Designing a minibinder for a Pedobacter LytTR-type domain

A cysteine sits in a loop of the target, next to a glycine and between an aspartate and a tyrosine on the flanking strands. The target is an HTH LytTR-type domain-containing protein from Pedobacter, possibly just one domain of it, and the binder is a helical protein of 74 residues.

Target sequence: MLSTQNSAQKLIISNSDYIHVVQFDEIVFCQSDGCYTHINLHNGQKHTLAKSLSKICTQLSSNQFIRISQTYLINKTFVNKIDRKKKNLYLLDRITVPFTISLKNLMELISDSIHPKINLTDADNG

Starting binder sequence: SPEQFLENFKDILKDLAELLEKGEANKAEVEEYLRNLIKSIREARDPRVKREMIRLFREFLRRYRGYLRRFFPQ

The two are predicted to dock like this:
Amino acid sequence: MLSTQNSAQKLIISNSDYIHVVQFDEIVFCQSDGCYTHINLHNGQKHTLAKSLSKICTQLSSNQFIRISQTYLINKTFVNKIDRKKKNLYLLDRITVPFTISLKNLMELISDSIHPKINLTDADNG
Amino acid sequence: SPEQFLENFKDILKDLAELLEKGEANKAEVEEYLRNLIKSIREARDPRVKREMIRLFREFLRRYRGYLRRFFPQ
């Protein structure tokens, strides 16, 4: 039985008032905006963090998340379709984000079917 | 925090440097990074951080001038 360990995968978001515990499965996409990153949840909530998207990528260090452009990091479990002509991904069948990586790289990153194992570059790389 | 703002700025610079050095960047990607860097400078609240960001950005432009000329010939 493959263990996903998803119950242990969460992002801690701390501001002056609250500490938010956000499960990876709640995150639909992250968007870079200057020195800020917006983390968009499936319930419509958005957290704006003073962290670079690169730092967020490192914290989310899971093959669930794909950096599809300089602006967007997406959770592949929410991808519904790819518009190969316009180079857009559809998330939750209603959110459209452009990608700048090659279609071949995108397809490889989305697809687990060739190798049903997940590449873990997570916490044991310390 | 002002220190975190500066670190995030440096991360963006590092990412752009790596993109340029790979030799596979397109103009739209580079422009997106440059817009984000400029926006970051404009949004910096702490004047000391803003001055350091400007210094780093000017140093970056000087250092990577050869790569950038391919996209912005002048």

All structures here are computed, and every verdict on binding is a prediction drawn from a modelled interface, not a measurement.

At the start, the binder's first helix lies along target Cys35, Tyr36 and the stretch from Ala50 to Lys55. Its second helix meets target Asp33 to Cys35, Gln70, Thr71 and Thr100. Each trial mutates the incumbent, the best binder so far, and is compared with it.

Trial 1. Problem: What happens when isoleucine 12 goes to leucine and glutamate 32 to asparagine? Solution: The modelled interface deteriorates, and the starting binder stays. Ile12, on the first helix, only grazes target Gly34 and Cys35, while Glu32, on the second, hydrogen-bonds to target Thr71. The shorter asparagine may not reach that far, but the mutant cannot be placed reliably, so the cause is uncertain.

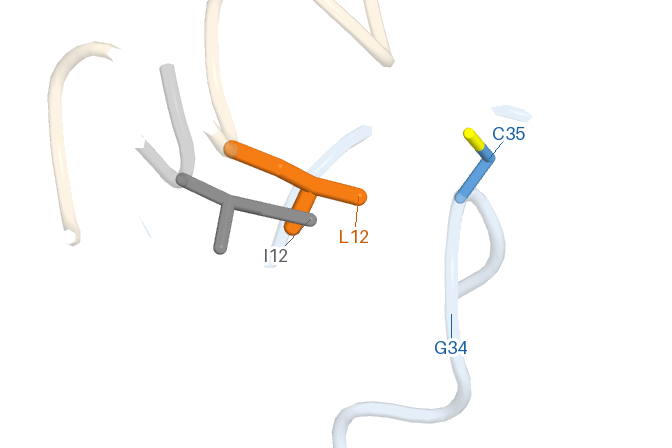
Isoleucine 12 to leucine near target Gly34 and Cys35, with the old side chain gray, the new one orange and target residues blue. Throughout, dashed lines are the polar contacts of just the one model drawn; the text counts only contacts that most of the models share.

Trial 2. Problem: What follows from changing serine 40 to alanine and glutamate 43 to arginine, both on the second helix? Solution: Predicted affinity is about the same, and neither is kept. Ala40 gives up serine's hydrogen bond to the backbone of target Cys35 but rests against Gly34 and Cys35. Arg43 replaces a like-charge encounter with a salt bridge and backbone hydrogen bond to target Asp33, and touches Tyr36. The effects may cancel, or both may be small.

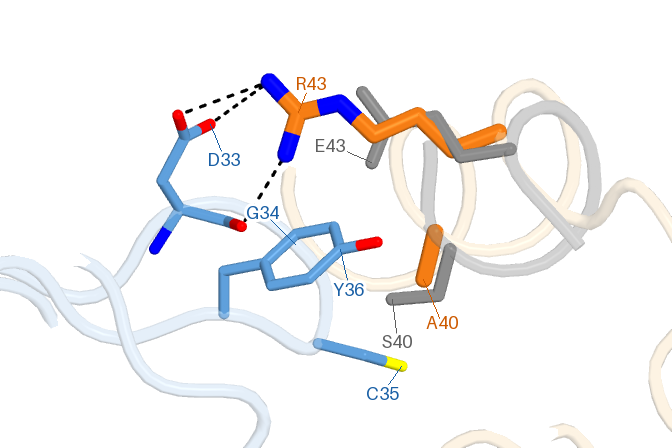
Serine 40 to alanine and glutamate 43 to arginine, with target Asp33, Gly34, Cys35 and Tyr36.

Trial 3. Problem: How does the binder fare with glutamate 29 to glutamine and tyrosine 33 to threonine? Solution: The modelled interaction gets stronger, making this the incumbent. On the second helix, Gln29 lies against target Thr100 as glutamate did, while Thr33 keeps tyrosine's contact with target Gln70 but loses the hydrogen bond. Binder Asn26 gains a hydrogen bond to the Thr100 backbone. Removing a charge may help that region settle, though this trial cannot apportion credit.

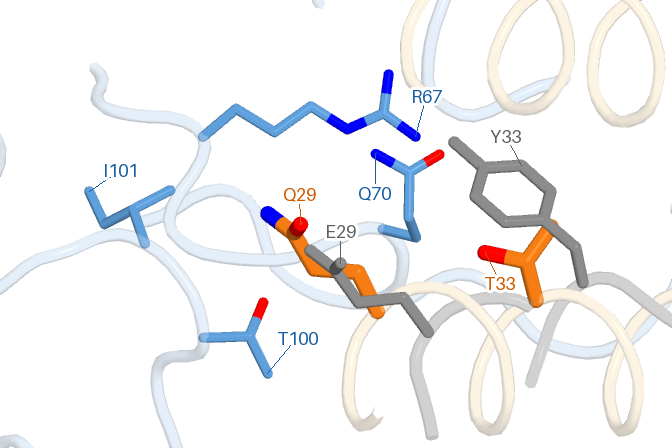
Glutamate 29 to glutamine and tyrosine 33 to threonine, with target Arg67, Gln70, Thr100 and Ile101.

Trial 4. Problem: What is the effect of aspartate 11 to serine with alanine 28 to leucine? Solution: Predicted affinity is far lower, and both are dropped. Binder Asp11 hydrogen-bonds to target Ser52 and forms a salt bridge with Lys55, while binder Ala28 sits against target Thr100. Serine removes the charge and leucine adds bulk. Either could be responsible, and the mutant has no dependable placement to tell us which.

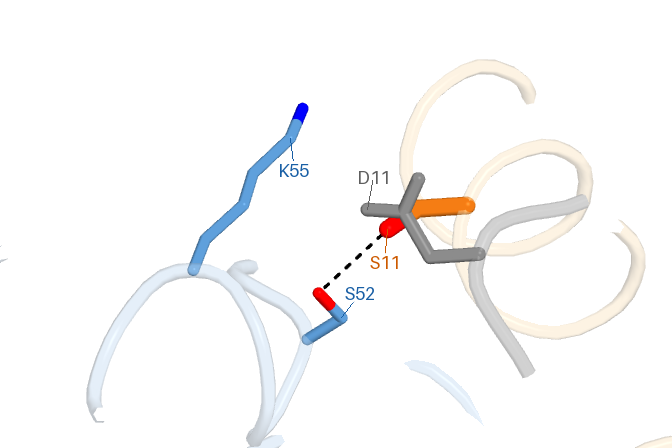
Aspartate 11 to serine, with target Ser52 and Lys55.

Trial 5. Problem: What comes of phenylalanine 5 to glutamine with asparagine 36 to serine? Solution: The pair is expected to hurt badly and is discarded. Binder Phe5 covers target Cys35 and Tyr36, and binder Asn36 hydrogen-bonds to target Ser32 and the Gly34 backbone. The mutant's position on the target is unresolved, plausibly because both helices lose a hold on the cysteine loop.

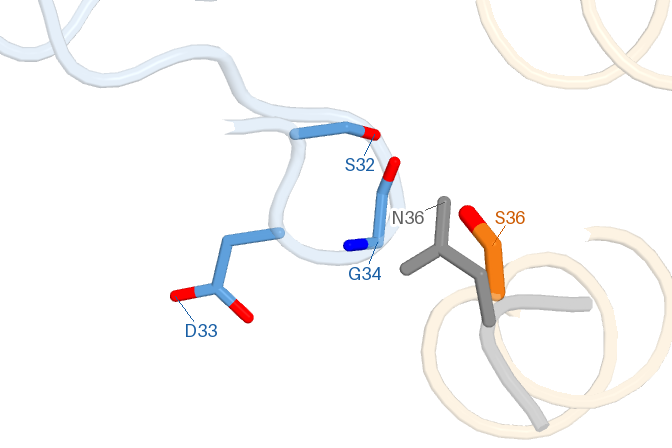
Asparagine 36 to serine, with target Ser32, Asp33 and Gly34.

Trial 6. Problem: What if phenylalanine 5 to glutamine is paired with methionine 53 to valine? Solution: The modelled interaction gets weaker, so the incumbent stands. Gln5 still touches target Cys35 but loses Tyr36, and on the third helix Val53 lacks even methionine's faint contact with Cys35. Both trials that remove the ring at position 5 lose ground, suggesting that it suits the target's tyrosine, though neither isolates it.

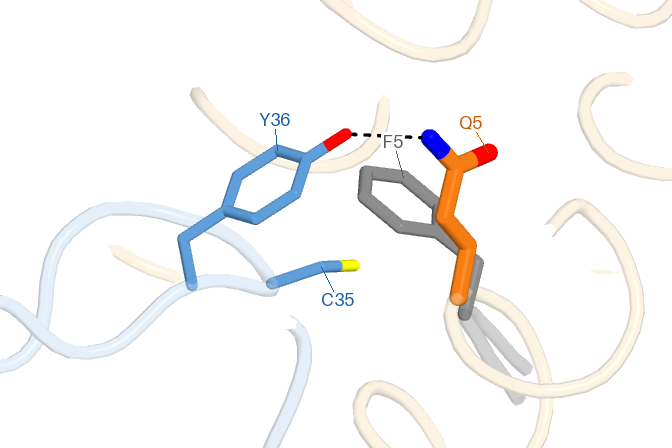
Phenylalanine 5 to glutamine, with target Cys35 and Tyr36.

Trial 7. Problem: What does glutamate 32 to glutamine do alone? Solution: Predicted affinity is lower, and the mutation is not kept. In the incumbent, Glu32 fits against target Ser69, Gln70 and Thr71, hydrogen-bonding along that loop. Gln32 retains much of the bonding but loses the Thr71 backbone bond and the close fit to Ser69 and Gln70. A carboxylate, which accepts hydrogen bonds at both oxygens, may suit this arrangement better.

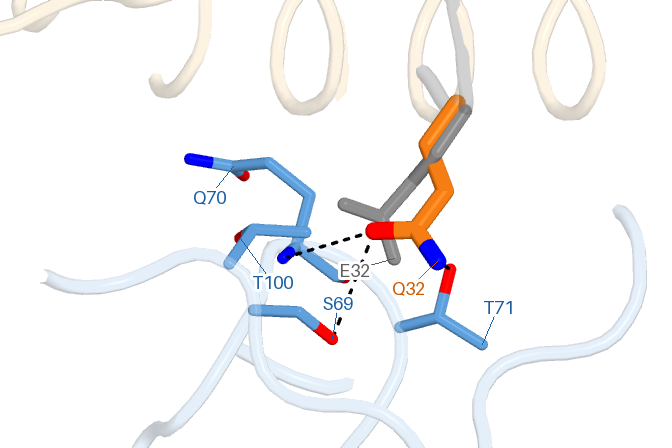
Glutamate 32 to glutamine, with target Ser69, Gln70, Thr71 and Thr100.

Trial 8. Problem: How do asparagine 8 to glutamine and isoleucine 12 to valine affect the first helix's fit? Solution: The modelled interface deteriorates sharply, and neither survives. Binder Asn8 nestles against target Cys35, Lys51 and Ser52, hydrogen-bonding to the backbone of Cys35, Ala50 and Ser52. Binder Ile12 merely brushes target Gly34. Glutamine may be too long for position 8, but with no trustworthy placement and a second mutation present, that is conjecture.

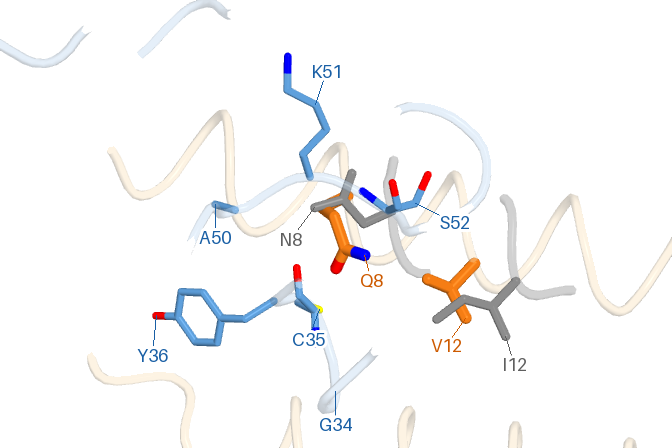
Asparagine 8 to glutamine and isoleucine 12 to valine, with target Gly34 to Tyr36 and Ala50 to Ser52.

Trial 9. Problem: What results from asparagine 36 to tyrosine? Solution: Predicted affinity is much lower, and asparagine stays. Binder Asn36 lies against target Gly34 and hydrogen-bonds to its backbone and to Ser32, whereas the tyrosine variant finds no convincing place on the target. Since the smaller serine also accompanied a large loss, this spot probably needs the amide's particular reach and bonding.

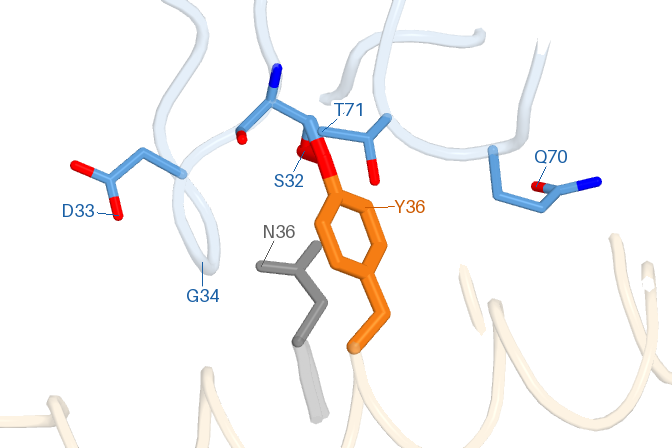
Asparagine 36 to tyrosine, with target Ser32, Asp33, Gly34, Gln70 and Thr71.

Trial 10. Problem: What about aspartate 11 to glutamate with glutamate 43 to tyrosine? Solution: Together they are expected to hurt, and the incumbent remains. Glu11 keeps the hydrogen bond to target Ser52 but loses the snug fit there and the Lys55 salt bridge. Tyr43 hydrogen-bonds to target Asp33 and touches Tyr36. Binder Phe9, Ile12 and Ser40 gain contact with target Cys35, but salt bridges from binder Glu7 to target Lys55 and binder Asp15 to target Arg67 vanish, as does binder Asn8's bond to the Ser52 backbone. The first helix's polar losses may outweigh the gains.

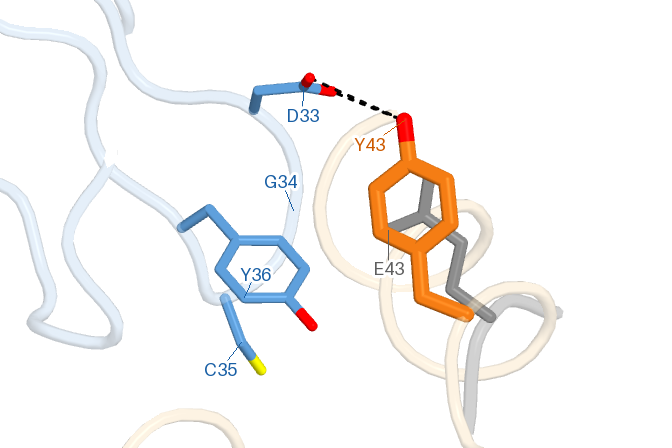
Glutamate 43 to tyrosine, with target Asp33, Gly34, Cys35 and Tyr36.

Trial 11. Problem: Where do isoleucine 12 to glutamine and serine 40 to histidine lead? Solution: The modelled interaction gets far weaker, and both are set aside. Gln12 skims target Ser32 instead of Gly34. His40 leans on target Gly34 and Cys35, moving serine's backbone hydrogen bond from Cys35 to Gly34, and binder Asn36 loses its close fit to Gly34. The ring may crowd the loop, or a polar residue 12 may unsettle the binder.

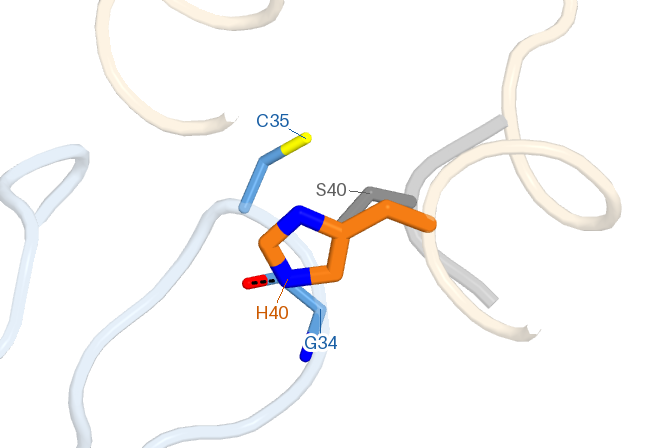
Serine 40 to histidine, with target Gly34 and Cys35.

Trial 12. Problem: What happens with asparagine 8 to valine and glutamate 32 to glutamine? Solution: The modelled interface improves, and both enter the incumbent. Val8 fits against target Cys35, Lys51 and Ser52 without asparagine's hydrogen bonds. Gln32 keeps only a bond to the target's Gln70 backbone, and binder Gln29 now touches Gln70. Binder Glu7 loses its salt bridge to target Lys55, and binder Asp11 its hold on Ser52. Because Gln32 alone hurt this same incumbent, valine probably supplies the gain, perhaps by filling the space without burying a polar group.

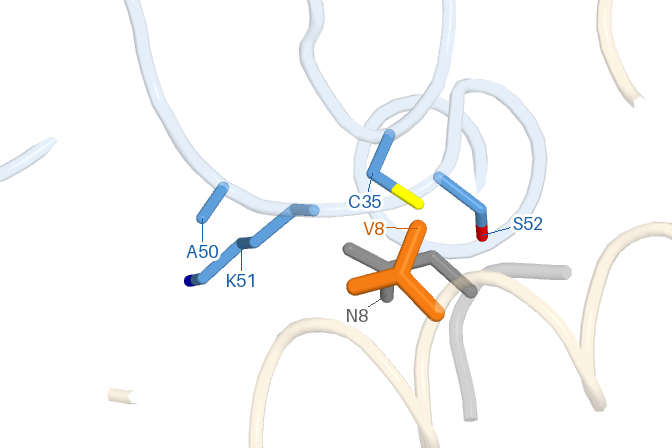
Asparagine 8 to valine, with target Cys35, Ala50, Lys51 and Ser52.

Trial 13. Problem: What do isoleucine 12 to glutamate and aspartate 15 to proline do? Solution: They are expected to hurt greatly and are not retained. Glu12, like isoleucine, makes only glancing contacts, and Pro15 loses aspartate's hydrogen bond to target Ser54. Binder Asp11 regains target Ser52 and binder Ser40 bonds to the target's Gly34 backbone, evidently without compensating. Proline, which lacks a backbone NH, may also distort the first helix.

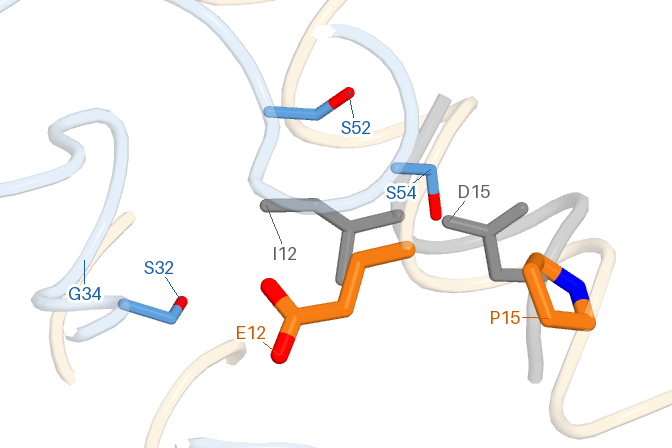
Aspartate 15 to proline and isoleucine 12 to glutamate, with target Ser32, Gly34, Ser52 and Ser54.

Trial 14. Problem: What is the result of changing threonine 33 to tyrosine? Solution: Predicted affinity is higher, and this becomes the incumbent. Thr33 by now hardly reaches target Gln70, whereas the tyrosine ring lies against it. Binder Asn36 also gains contact with Gln70, while binder Gln29 loses it. The broad ring probably covers the target's glutamine better. Restoring the original residue also hints that the gain in trial 3 came from Gln29, though the background has changed.

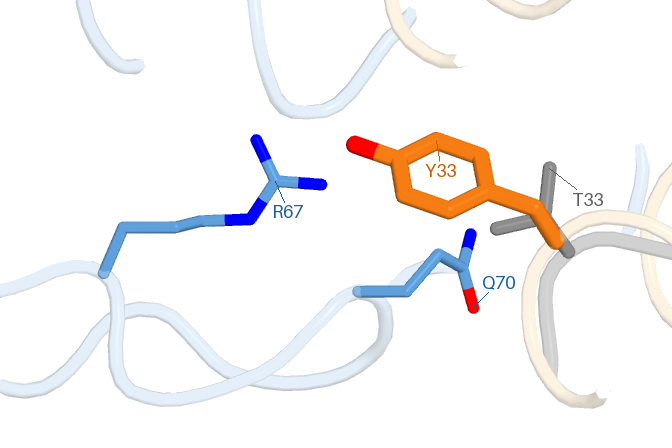
Threonine 33 to tyrosine, with target Arg67 and Gln70.

Trial 15. Problem: How does glutamate 43 to arginine fare alone? Solution: The modelled interaction is essentially unchanged, so glutamate stays. Arg43 again replaces like-charge proximity with a salt bridge and backbone hydrogen bond to target Asp33. The contacts do not explain the lack of gain, though ion pairs exposed to water often contribute little.

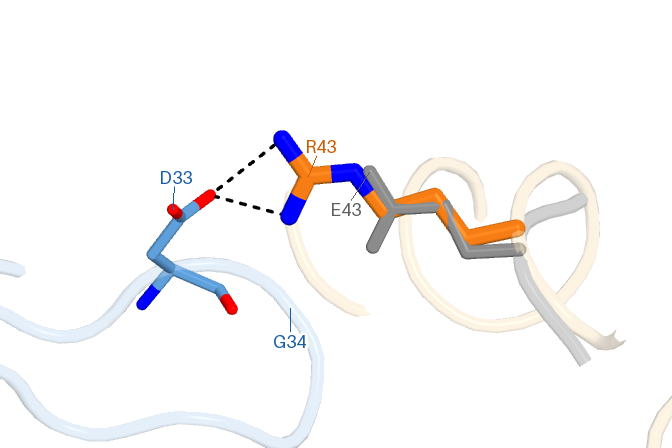
Glutamate 43 to arginine, with target Asp33 and Gly34.

Trial 16. Problem: What follows from valine 8 to asparagine with serine 40 to methionine? Solution: The modelled interface deteriorates markedly, and the incumbent holds. Asn8 hydrogen-bonds to the target's Cys35 backbone but lacks valine's contact with Ser52. Met40 presses on target Gly34 and Cys35 without serine's hydrogen bond, and binder Gln4 and Phe5 lose contact with target Ala50. Undoing valine probably costs something, and methionine may add crowding.

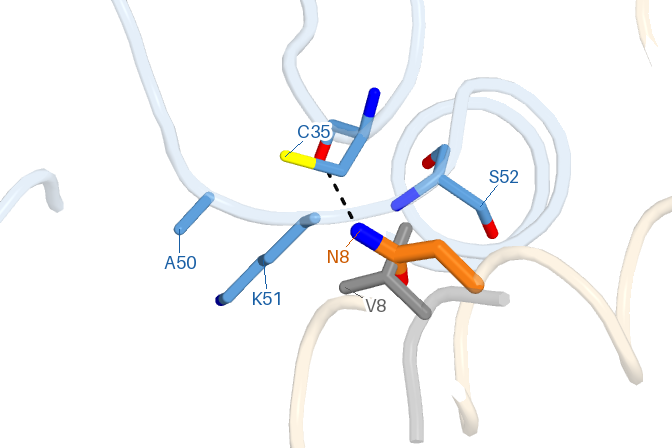
Valine 8 to asparagine, with target Cys35, Ala50, Lys51 and Ser52.

Trial 17. Problem: What is the effect of glutamine 4 to serine and phenylalanine 9 to leucine, both on the first helix? Solution: Predicted affinity stays about level, and neither is adopted. Ser4 loses glutamine's backbone hydrogen bond and close contact with target Ala50, and Leu9 loses a marginal touch on target Cys35. Binder Asn36 and Ser40 gain bonds to target Ser32 and Gly34, while binder Asn26 and Gln32 loosen at target Thr100 and Gln70. These shifts may balance out.

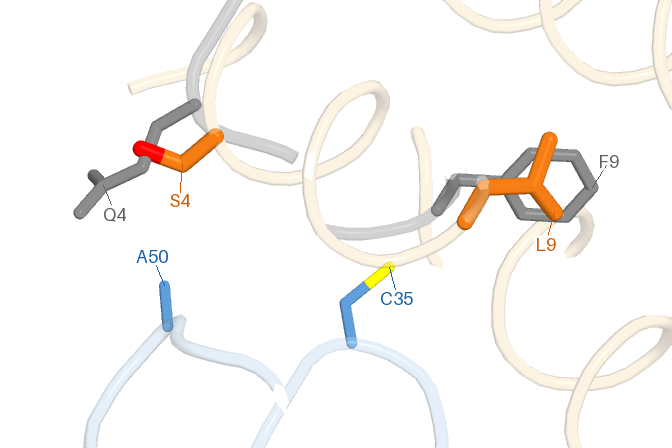
Glutamine 4 to serine and phenylalanine 9 to leucine, with target Cys35 and Ala50.

Trial 18. Problem: What comes of valine 8 to tyrosine with tyrosine 33 to glutamine? Solution: The modelled interaction gets much weaker, and both are discarded. In the incumbent, Val8 sits against target Cys35, Lys51 and Ser52, and Tyr33 against target Gln70. The mutant cannot be positioned with any certainty. Tyrosine may be too bulky for valine's niche, but both helices have changed.

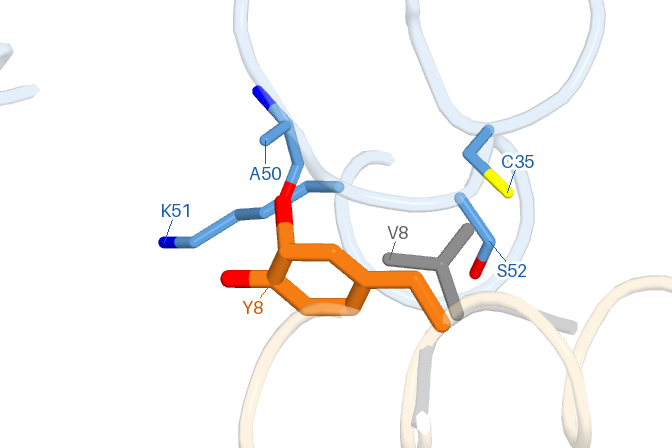
Valine 8 to tyrosine, with target Cys35, Ala50, Lys51 and Ser52.

Trial 19. Problem: What does tyrosine 33 to glutamine do by itself? Solution: It is expected to hurt, so tyrosine stays. Gln33 touches target Gln70 and adds a hydrogen bond, and binder Leu19 gains contact there, but binder Asn36 loses it. As with threonine, the ring's broad surface seems to be missed. The loss is milder than in trial 18, which implicates Tyr8 in that larger drop.

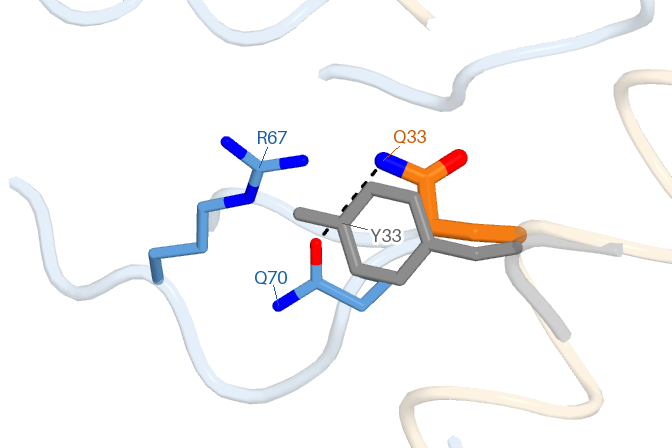
Tyrosine 33 to glutamine, with target Arg67 and Gln70.

The best design is the one from trial 14, with a confidently modelled interface and far higher predicted affinity than the start. Its net mutations are asparagine 8 to valine, glutamate 29 to glutamine and glutamate 32 to glutamine.

Final binder sequence: SPEQFLEVFKDILKDLAELLEKGEANKAQVEQYLRNLIKSIREARDPRVKREMIRLFREFLRRYRGYLRRFFPQ

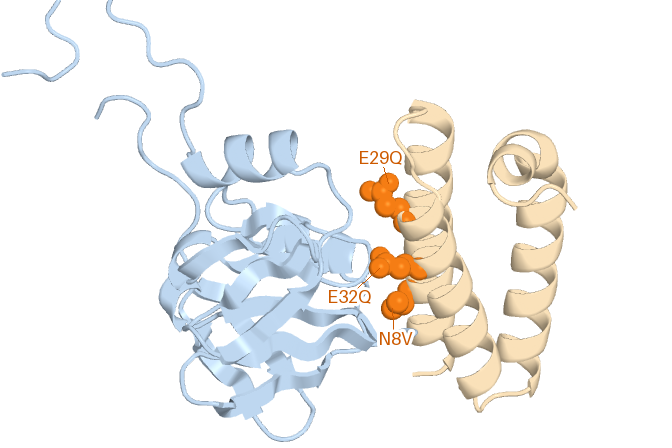
The final complex, with the target pale blue, the binder pale orange and side chains that differ from the start as orange spheres.

The predictions favor a binder that fits closely around the target's Gly34 and Cys35 loop. On the first helix, they favor compact, nonpolar valine at position 8, against target Cys35, Lys51 and Ser52. They also lean toward keeping Phe5 beside target Tyr36, Asp11 near target Ser52 and Lys55, Asp15 at target Ser54, and Ile12, although these were only changed in pairs.

On the second helix, they favor asparagine at 36 for the target's Gly34 backbone, tyrosine at 33 against target Gln70, and a small residue at 40. Neutral glutamine at 29 probably helps, while Gln32 may simply have been carried along with Val8. Neither arginine at 43 nor trimming positions 4 and 9 together brings a predicted gain. The models argue against tyrosine at 36 and, less directly, against long or bulky side chains at 8 and 40, proline at 15, and trading a close fit for an extra hydrogen bond.